A leucine near the start of a short helix marks the site on this target, an HPr domain-containing protein from Bacillaceae. Serines lie close by in the chain, and two methionines on a neighboring helix extend the nonpolar surface. The binder is a 72-residue minibinder with three helices. Every structure and outcome here comes from computation, and none has been measured in an experiment.

Target sequence: MTYKETVLITRKVTMSFIMDFVTSANLFSSYIIIEVDGKKLNAKSLLSMGRLNGHFGPMTIIATGLDSEEVLEQLKKHCMVVQRRSV

Starting binder sequence: FENLKEIDPEEVKAFIRQDPEGFKAKVERQYKEELGKALREGDEEAADFIRFWYRLLMETYEEAMAEIEREQ

In silico complex, binder last:
Amino acid sequence: MTYKETVLITRKVTMSFIMDFVTSANLFSSYIIIEVDGKKLNAKSLLSMGRLNGHFGPMTIIATGLDSEEVLEQLKKHCMVVQRRSV
Amino acid sequence: FENLKEIDPEEVKAFIRQDPEGFKAKVERQYKEELGKALREGDEEAADFIRFWYRLLMETYEEAMAEIEREQ
Repeated sequence: MTYKETVLITRKVTMSFIMDFVTSANLFSSYIIIEVDGKKLNAKSLLSMGRLNGHFGPMTIIATGLDSEEVLEQLKKHCMVVQRRSV
Repeated sequence: FENLKEIDPEEVKAFIRQDPEGFKAKVERQYKEELGKALREGDEEAADFIRFWYRLLMETYEEAMAEIEREQ
């Protein structure tokens, strides 16, 4: 099953965020893609995800697999901390 | 490569220490996969980034392993 969600990153992505995100992604069996600026990144690959450093703006999380719904729930938590929930 | 100046090697070493053999194996495999893809697509900017990032990650890995060895 495939789950897909776009979040808006309003604070600059850091290397600490990337390492935490990749670590979380590797806990799941799903195939996970991050789409930014027309590029597709492997969420489980630090080699791929390093390009996200310094990013802000739209980021789409796409998960395919048996645990894909839980993937979206957990990975979105990392994004919510970065985005801040202010008006 | 503007984001290169924001890397704290101690954060990366702490990550490596959790599973050094697993980190190395994954990074080497992913290097071959990601570089191969970038070259097939003719994406030279991606290929340059992947080569630089791989070197940085592996140099940091070697530093972490040397530190672990001294601690034994």

That leucine is target L47, and in the starting design the binder surrounds it with V27 and E34 from helix 2 and W53 from helix 3. Binder helix 1 covers target M19, and the N-terminal loop runs past target N53. Each mutant is made from the best design so far and compared with it. All mutations are in the binder, and residues of the target are marked as such.

A46L enlarges a helix 3 alanine that only grazes target R51. The mutation is predicted to be tolerated, with no real gain, and is not kept. The leucine rests against target R51, while binder E34 adds a hydrogen bond to the backbone of target S48 and binder L57 reaches target L47. More contact does not necessarily make a better design.

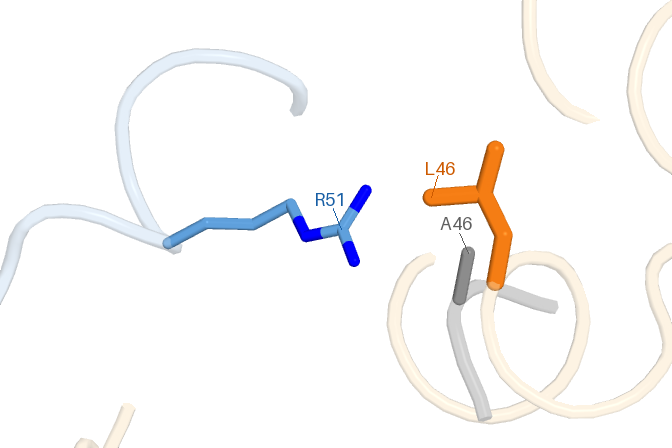
A46L beside target R51, with the old side chain in gray, the new one in orange and the target in blue. Each close-up shows one of several predicted models, with close polar atoms joined by dashes; the description keeps to bonds found in a majority of the models.

F23R/E34L alters helix 2, where F23 lightly touches target L46 and E34 lies against target L47 and S48. The pair is computed to be strongly unfavorable. No reliable bound structure emerges. A charge placed near a target leucine and an acid removed from beside a serine are both plausible causes, and this mutant cannot separate them.

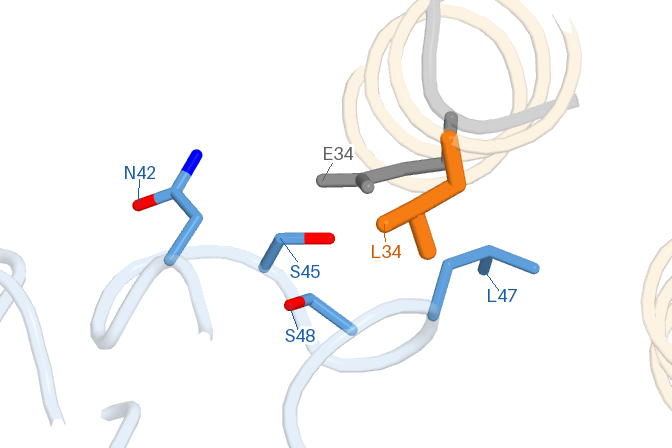
E34L, overlaid on the earlier design's pose, with target N42, S45, L47 and S48.

E34N replaces the same glutamate, at target L47 and S48, with a shorter, neutral amide. It is expected to reduce affinity sharply, and the binder can no longer be placed with confidence. Since this mutation stands alone, polarity appears insufficient at position 34, which may need the glutamate's charge or its reach.

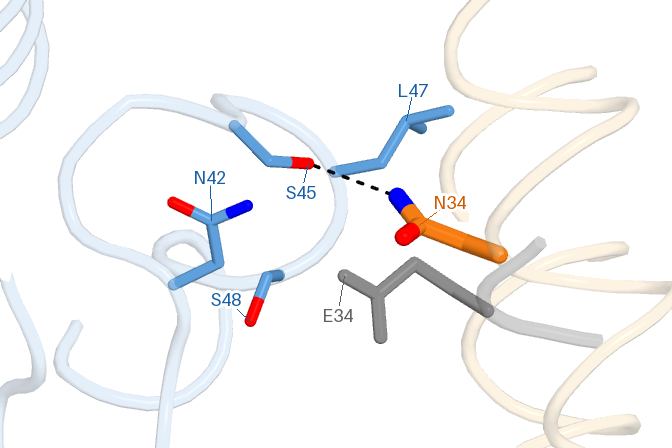
E34N among target N42, S45, L47 and S48.

E34K/K37E swaps two charges on helix 2, where E34 contacts target L47 and S48 and K37 has no consistent partner on the target. The calculation heavily disfavors the swap and leaves the binding mode uncertain. Net charge is unchanged, so the location of the acid probably matters. Lysine may be a poor match for the start of the target helix, where backbone amides tend to attract anions.

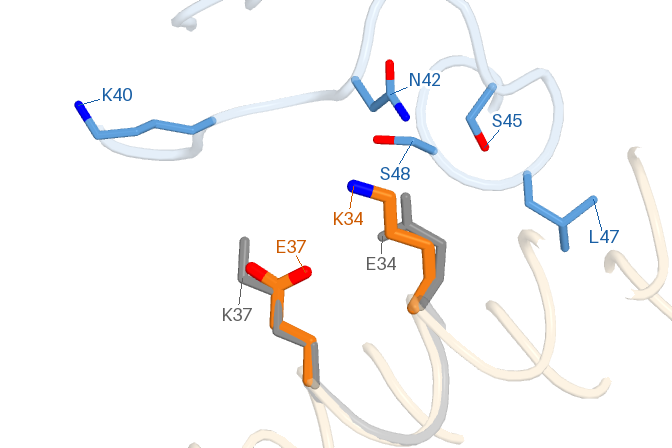
E34K/K37E, superimposed on the earlier pose, with target K40, N42, S45, L47 and S48.

F15H/Q30Y changes the helix 1 ring that covers target M19 and the helix 2 glutamine that hydrogen-bonds to target S45 and the backbone of target K44. The combination is predicted to be severely damaging, and it yields no dependable complex. Histidine is more polar than phenylalanine, and a bulky tyrosine is unlikely to reproduce the glutamine's hydrogen bonds, so either could be responsible.

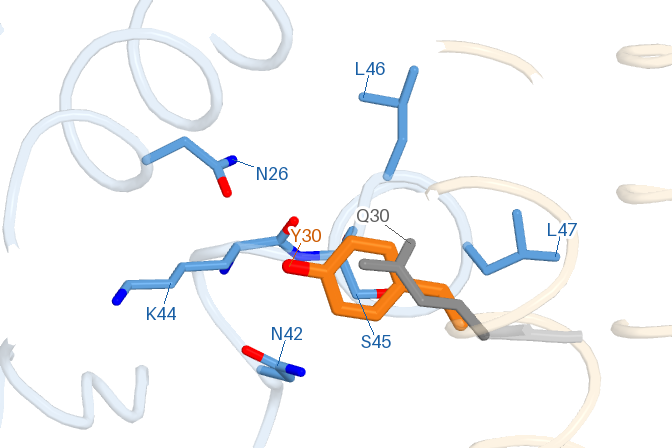
Q30Y, placed on the earlier pose, near target K44, S45, L46 and L47.

E6I puts a branched hydrocarbon in the N-terminal loop, where the glutamate just brushes target N53. Predicted binding is essentially unchanged, and the starting design stays. The isoleucine finds no lasting contact, and binder V27 slips off target L47. The glutamate seems to contribute little.

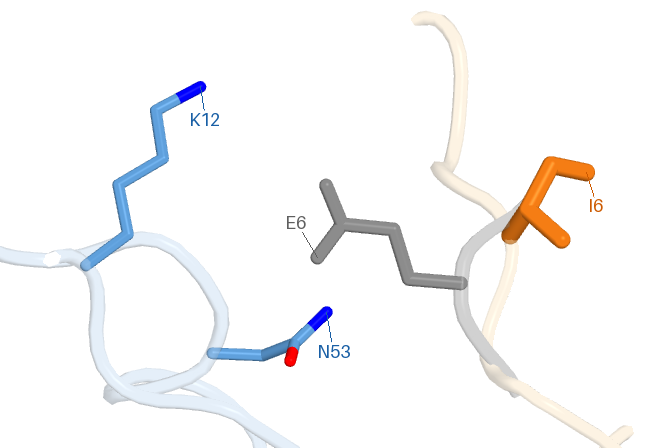
E6I with target K12 and N53.

E11F brings an aromatic ring to a helix 1 position in marginal contact with target S16 and M19. The calculation neither favors nor disfavors it, so it is set aside. The ring settles on target S16, binder L4 meets target N53, and binder L57 meets target L47. Covering a small polar residue may simply offer little reward.

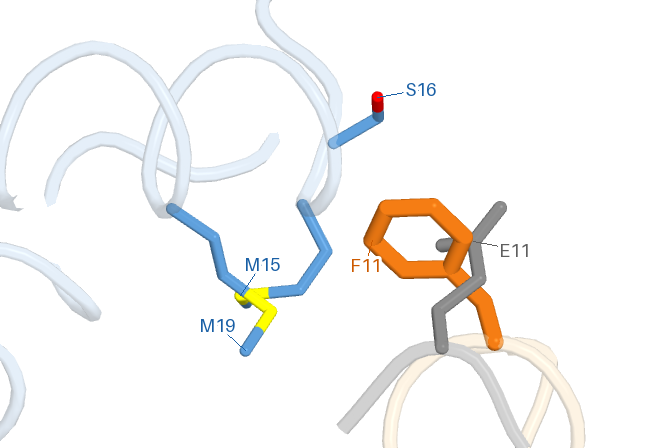
E11F facing target M15, S16 and M19.

W53K removes the helix 3 tryptophan that sits against target M15, L47 and G50 and hydrogen-bonds to the backbone of target L46. It is predicted to diminish binding greatly, with no trustworthy arrangement of the two chains. The indole offers a broad nonpolar face and a hydrogen-bond donor in one rigid group, which a flexible, charged lysine probably cannot replace.

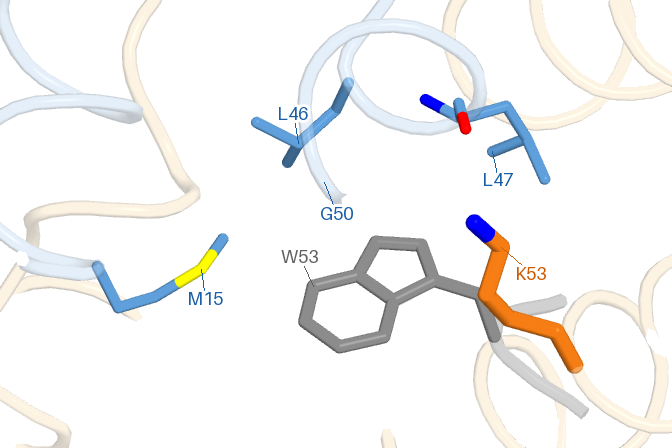
W53K, overlaid on the earlier pose, with target M15, L46, L47 and G50.

N3L changes a loop asparagine whose backbone hydrogen-bonds to target N53. The effect is computed to be neutral, and the asparagine is retained. Leucine makes no persistent contact, while binder L57 comes against target L47. In this background, the loop's hydrogen bond appears dispensable.

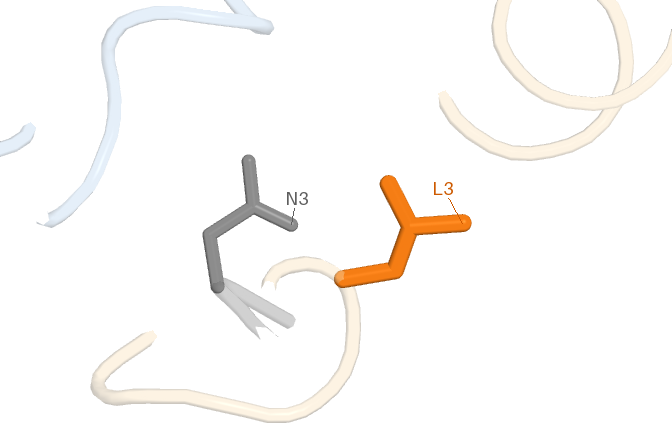
N3L, with the old binder laid onto the new pose and no target residue near enough to draw.

E34N/F49G combines the amide at position 34, where glutamate meets target L47 and S48, with loss of the helix 3 ring that covers target G50 and R51. The mutant is strongly disfavored by the calculation, which finds no convincing way to seat it. E34N alone has a similar effect, so the cost of the glycine remains unknown.

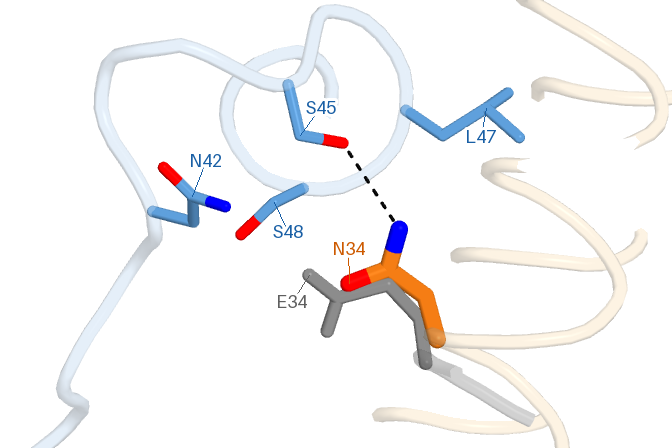
E34N from the E34N/F49G mutant, with target N42, S45, L47 and S48.

E6T/Y31K alters two residues in only glancing contact, E6 in the loop with target N53 and Y31 on helix 2 with target L47. It is expected to reduce affinity by a wide margin, and the modelled complex is too uncertain to interpret. Such faint contacts do not explain the loss. The tyrosine may support the binder's own fold, or lysine may be unwelcome near target L47, but neither mutation is tested alone.

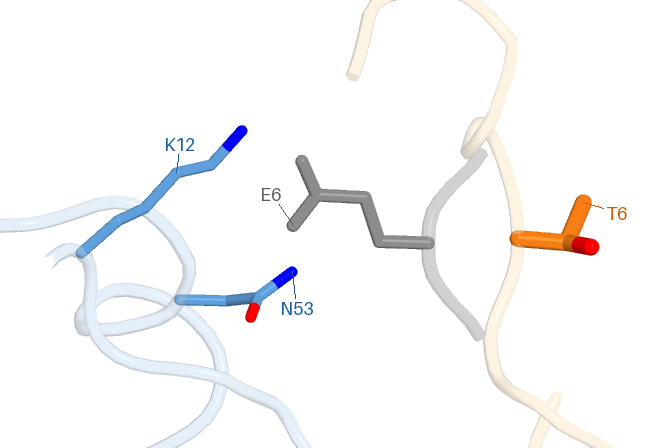
E6T, superimposed on the earlier pose, with target K12 and N53.

F15D puts a short acid in place of the helix 1 phenylalanine resting on target M19. This single change is computed to be highly unfavorable, and the binder has no well-defined position on the target. The likely reason is that the methionine needs a nonpolar partner, whereas a carboxylate would give up water there and gain little in return.

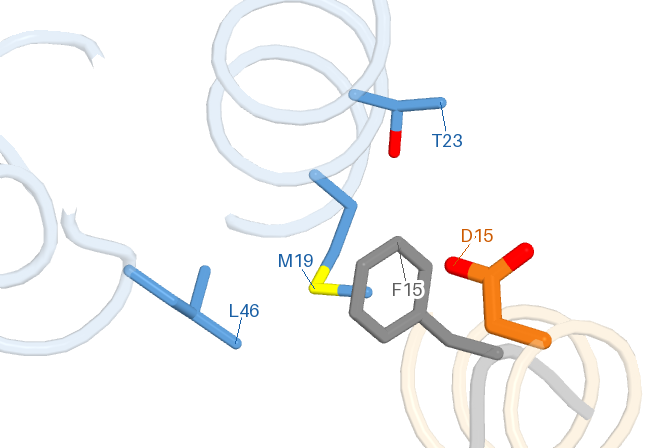
F15D near target M19, T23 and L46.

E6I/E34D joins the loop isoleucine, where glutamate skims target N53, to a shortening of the acid at target L47 and S48. The pair is predicted to be tolerated without improving matters, and it is not carried forward. D34 hydrogen-bonds to target S45 and the I6 backbone to target N53. Binder W53 also reaches target N53, while binder V27 leaves target L47. Aspartate is about the size of asparagine, so the contrast with E34N suggests that negative charge matters more than length.

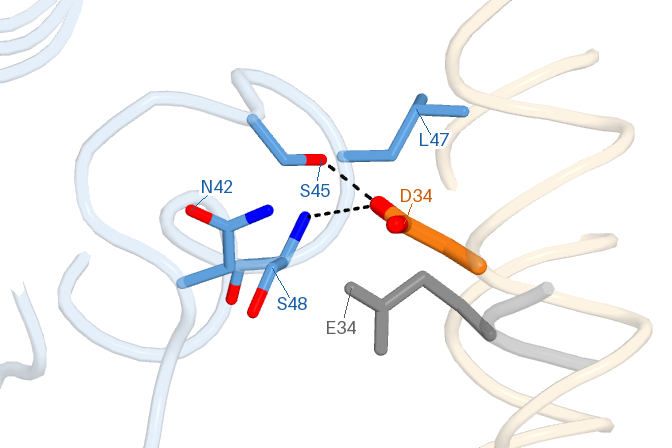
E34D with target N42, S45, L47 and S48.

E6D trims one methylene from the loop glutamate that brushes target N53. It is predicted to boost binding substantially, and this mutant becomes the best design so far. The aspartate itself holds no regular contact with the target. However, binder N3 gains a hydrogen bond to the backbone of target R51, and binder Y54 and L57 close onto target L47. The benefit may be indirect, with aspartate favoring a loop shape that seats the binder better.

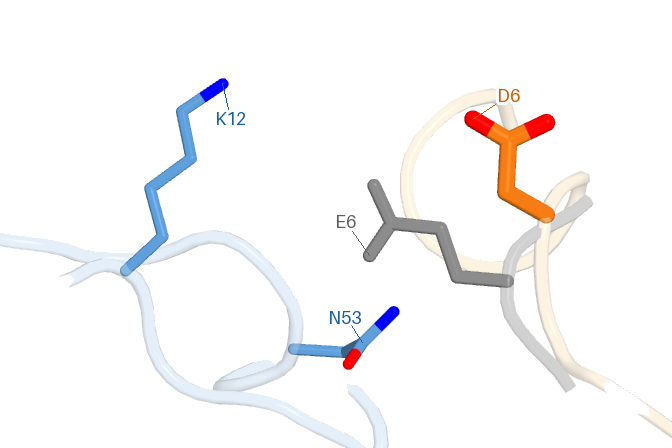
E6D with target K12 and N53.

V27S/F49E, made with D6 in place, turns two nonpolar residues polar: V27 on target L47, and F49 over target G50 and R51. It is predicted to be very damaging. E49 forms a salt bridge with target R51, and binder Q30 and E34 add contact with target L47 and S48, respectively. Yet S27 hardly reaches target L47, and binder N3 loses its hydrogen bonds to the backbone of target G50, R51 and N53. An ion pair apparently cannot repay the lost nonpolar cover and loop anchoring.

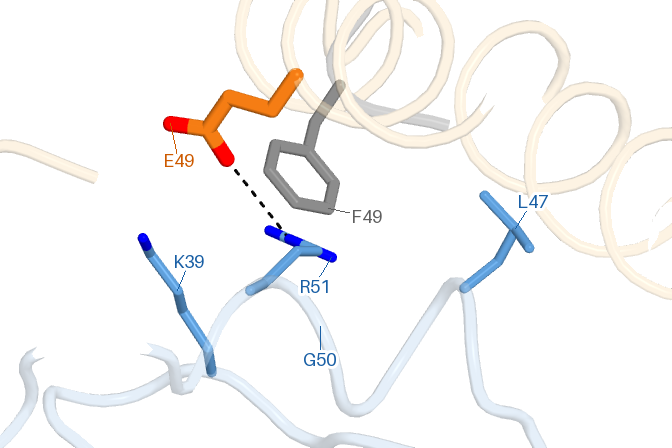
F49E among target K39, L47, G50 and R51.

V12Y greatly enlarges a helix 1 valine that, in the best design so far, only skirts target M15 and M19. The calculation strongly disfavors it. The tyrosine does press on both methionines, and binder Q30 gains contacts with target L46 and L47. But binder N3 releases the backbone of target G50 and R51, and binder Y31 comes off target L47. The ring may act as a wedge that shifts the rest of the interface.

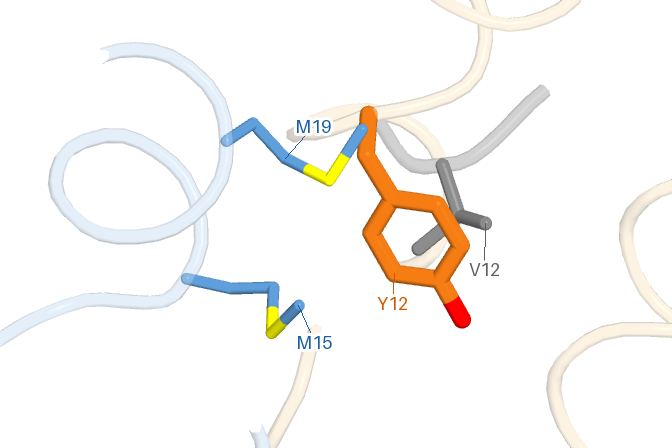
V12Y opposite target M15 and M19.

N3F/F15R replaces the loop asparagine, now hydrogen-bonded to the backbone of target G50, R51 and N53, along with the phenylalanine on target M19. The mutant is expected to reduce affinity severely. R15 still lies on target M19 and adds a salt bridge with target D20, while F3 keeps only a main-chain hydrogen bond to target N53. Binder Q30 gains a bond to the backbone of target L46, and binder Y54 leaves target L47. Losing the amide, placing a charge on the methionine, or both could outweigh the new ion pair.

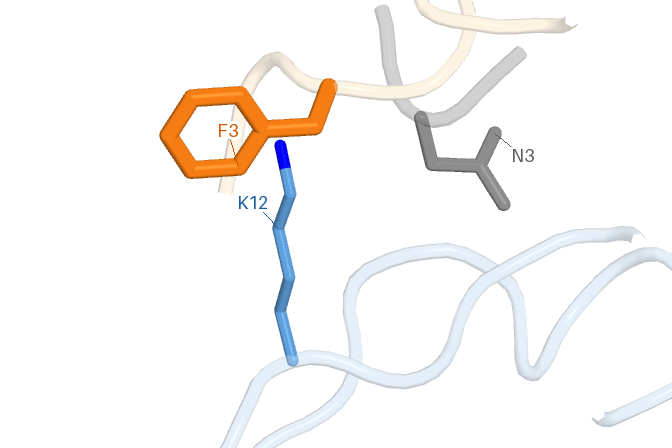
N3F near target K12, with the old binder laid onto the new pose.

I7Y/K26M changes a loop isoleucine that contacts target M15 and a helix 2 lysine with no settled target partner. The pair is computed to be favorable, and both mutations join D6 in the best design so far. Y7 stays on target M15, and M26 now touches target L46. Binder N3 and L4 settle against target R51 and N53, and binder E11 hydrogen-bonds to the backbone of target M15, although binder Y31 and Y54 withdraw from target L47. Better cover of target L46 and a snugger loop are both plausible reasons, so neither mutation can take the credit alone.

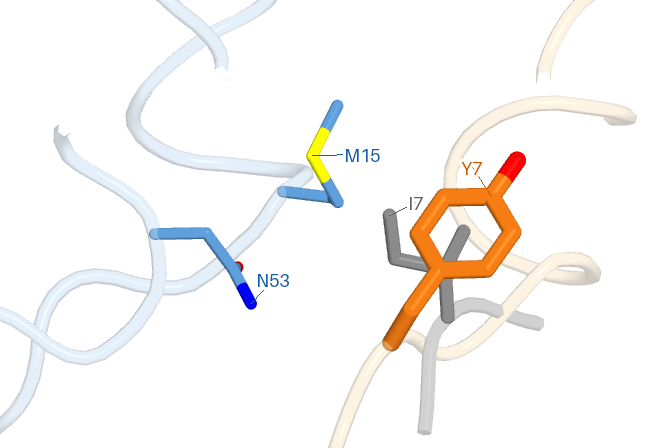
I7Y with target M15 and N53.

Y7W/A46G enlarges the loop ring on target M15 and strips the methyl group from the helix 3 alanine at the edge of target R51. It is predicted to diminish binding and is not adopted. Both positions keep much the same contacts, while binder I50 reaches target L47 and binder L4 loses target N53. Tryptophan may displace the loop, or glycine may loosen the helix, and the contacts do not decide between them.

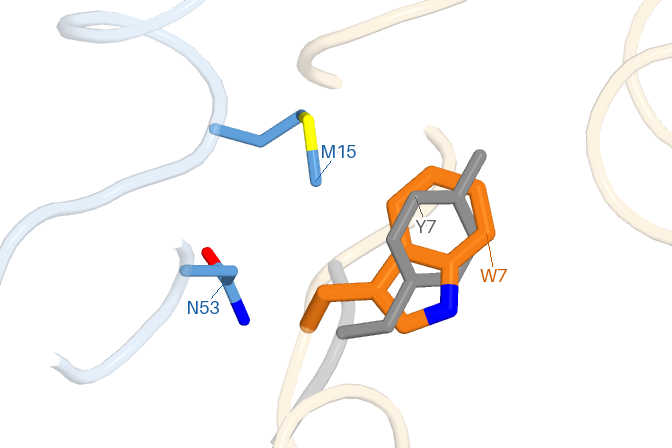
Y7W beside target M15 and N53.

The best design overall is E6D/I7Y/K26M, which has a confidently modelled interface and is expected to enhance affinity greatly over the start.

Its sequence is: FENLKDYDPEEVKAFIRQDPEGFKAMVERQYKEELGKALREGDEEAADFIRFWYRLLMETYEEAMAEIEREQ

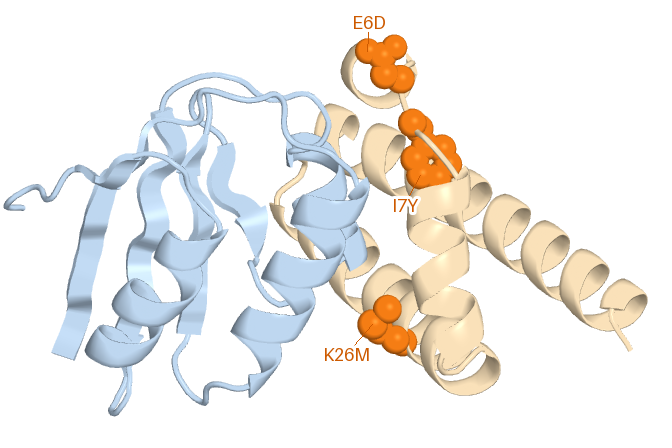
The whole final complex, with the target in pale blue, the binder in pale orange and the side chains that differ from the start as orange spheres.

The predictions favor a binder that encloses target L46 and L47 and covers target M15 and M19 with nonpolar side chains. Binder W53 is central, spanning target M15, L46, L47 and G50 while hydrogen-bonding to the backbone. Around it, binder F23, M26, V27 and L57 cover the leucines, F15 covers target M19, and F49 lies over target G50 and R51. Single mutations support large nonpolar rings at positions 15 and 53, whereas the case for the others rests on paired mutations or modelled contacts.

Near target S45, the calculation prefers an acid at binder position 34, either glutamate or aspartate, alongside Q30, whose amide bonds to the target backbone. In the binder's loop it favors N3 against the backbone of target G50, R51 and N53, aspartate at position 6, which forms a salt bridge with target K12 in the final model, and Y7 on target M15, tested only together with M26.

The changes to avoid, as predicted, are a neutral or positive residue at binder position 34, charges in place of the interface aromatics, and a ring as large as tyrosine at position 12. New salt bridges to target R51 or D20 do not rescue the mutants that make them, and added packing at binder positions 11 and 46 brings no computed gain.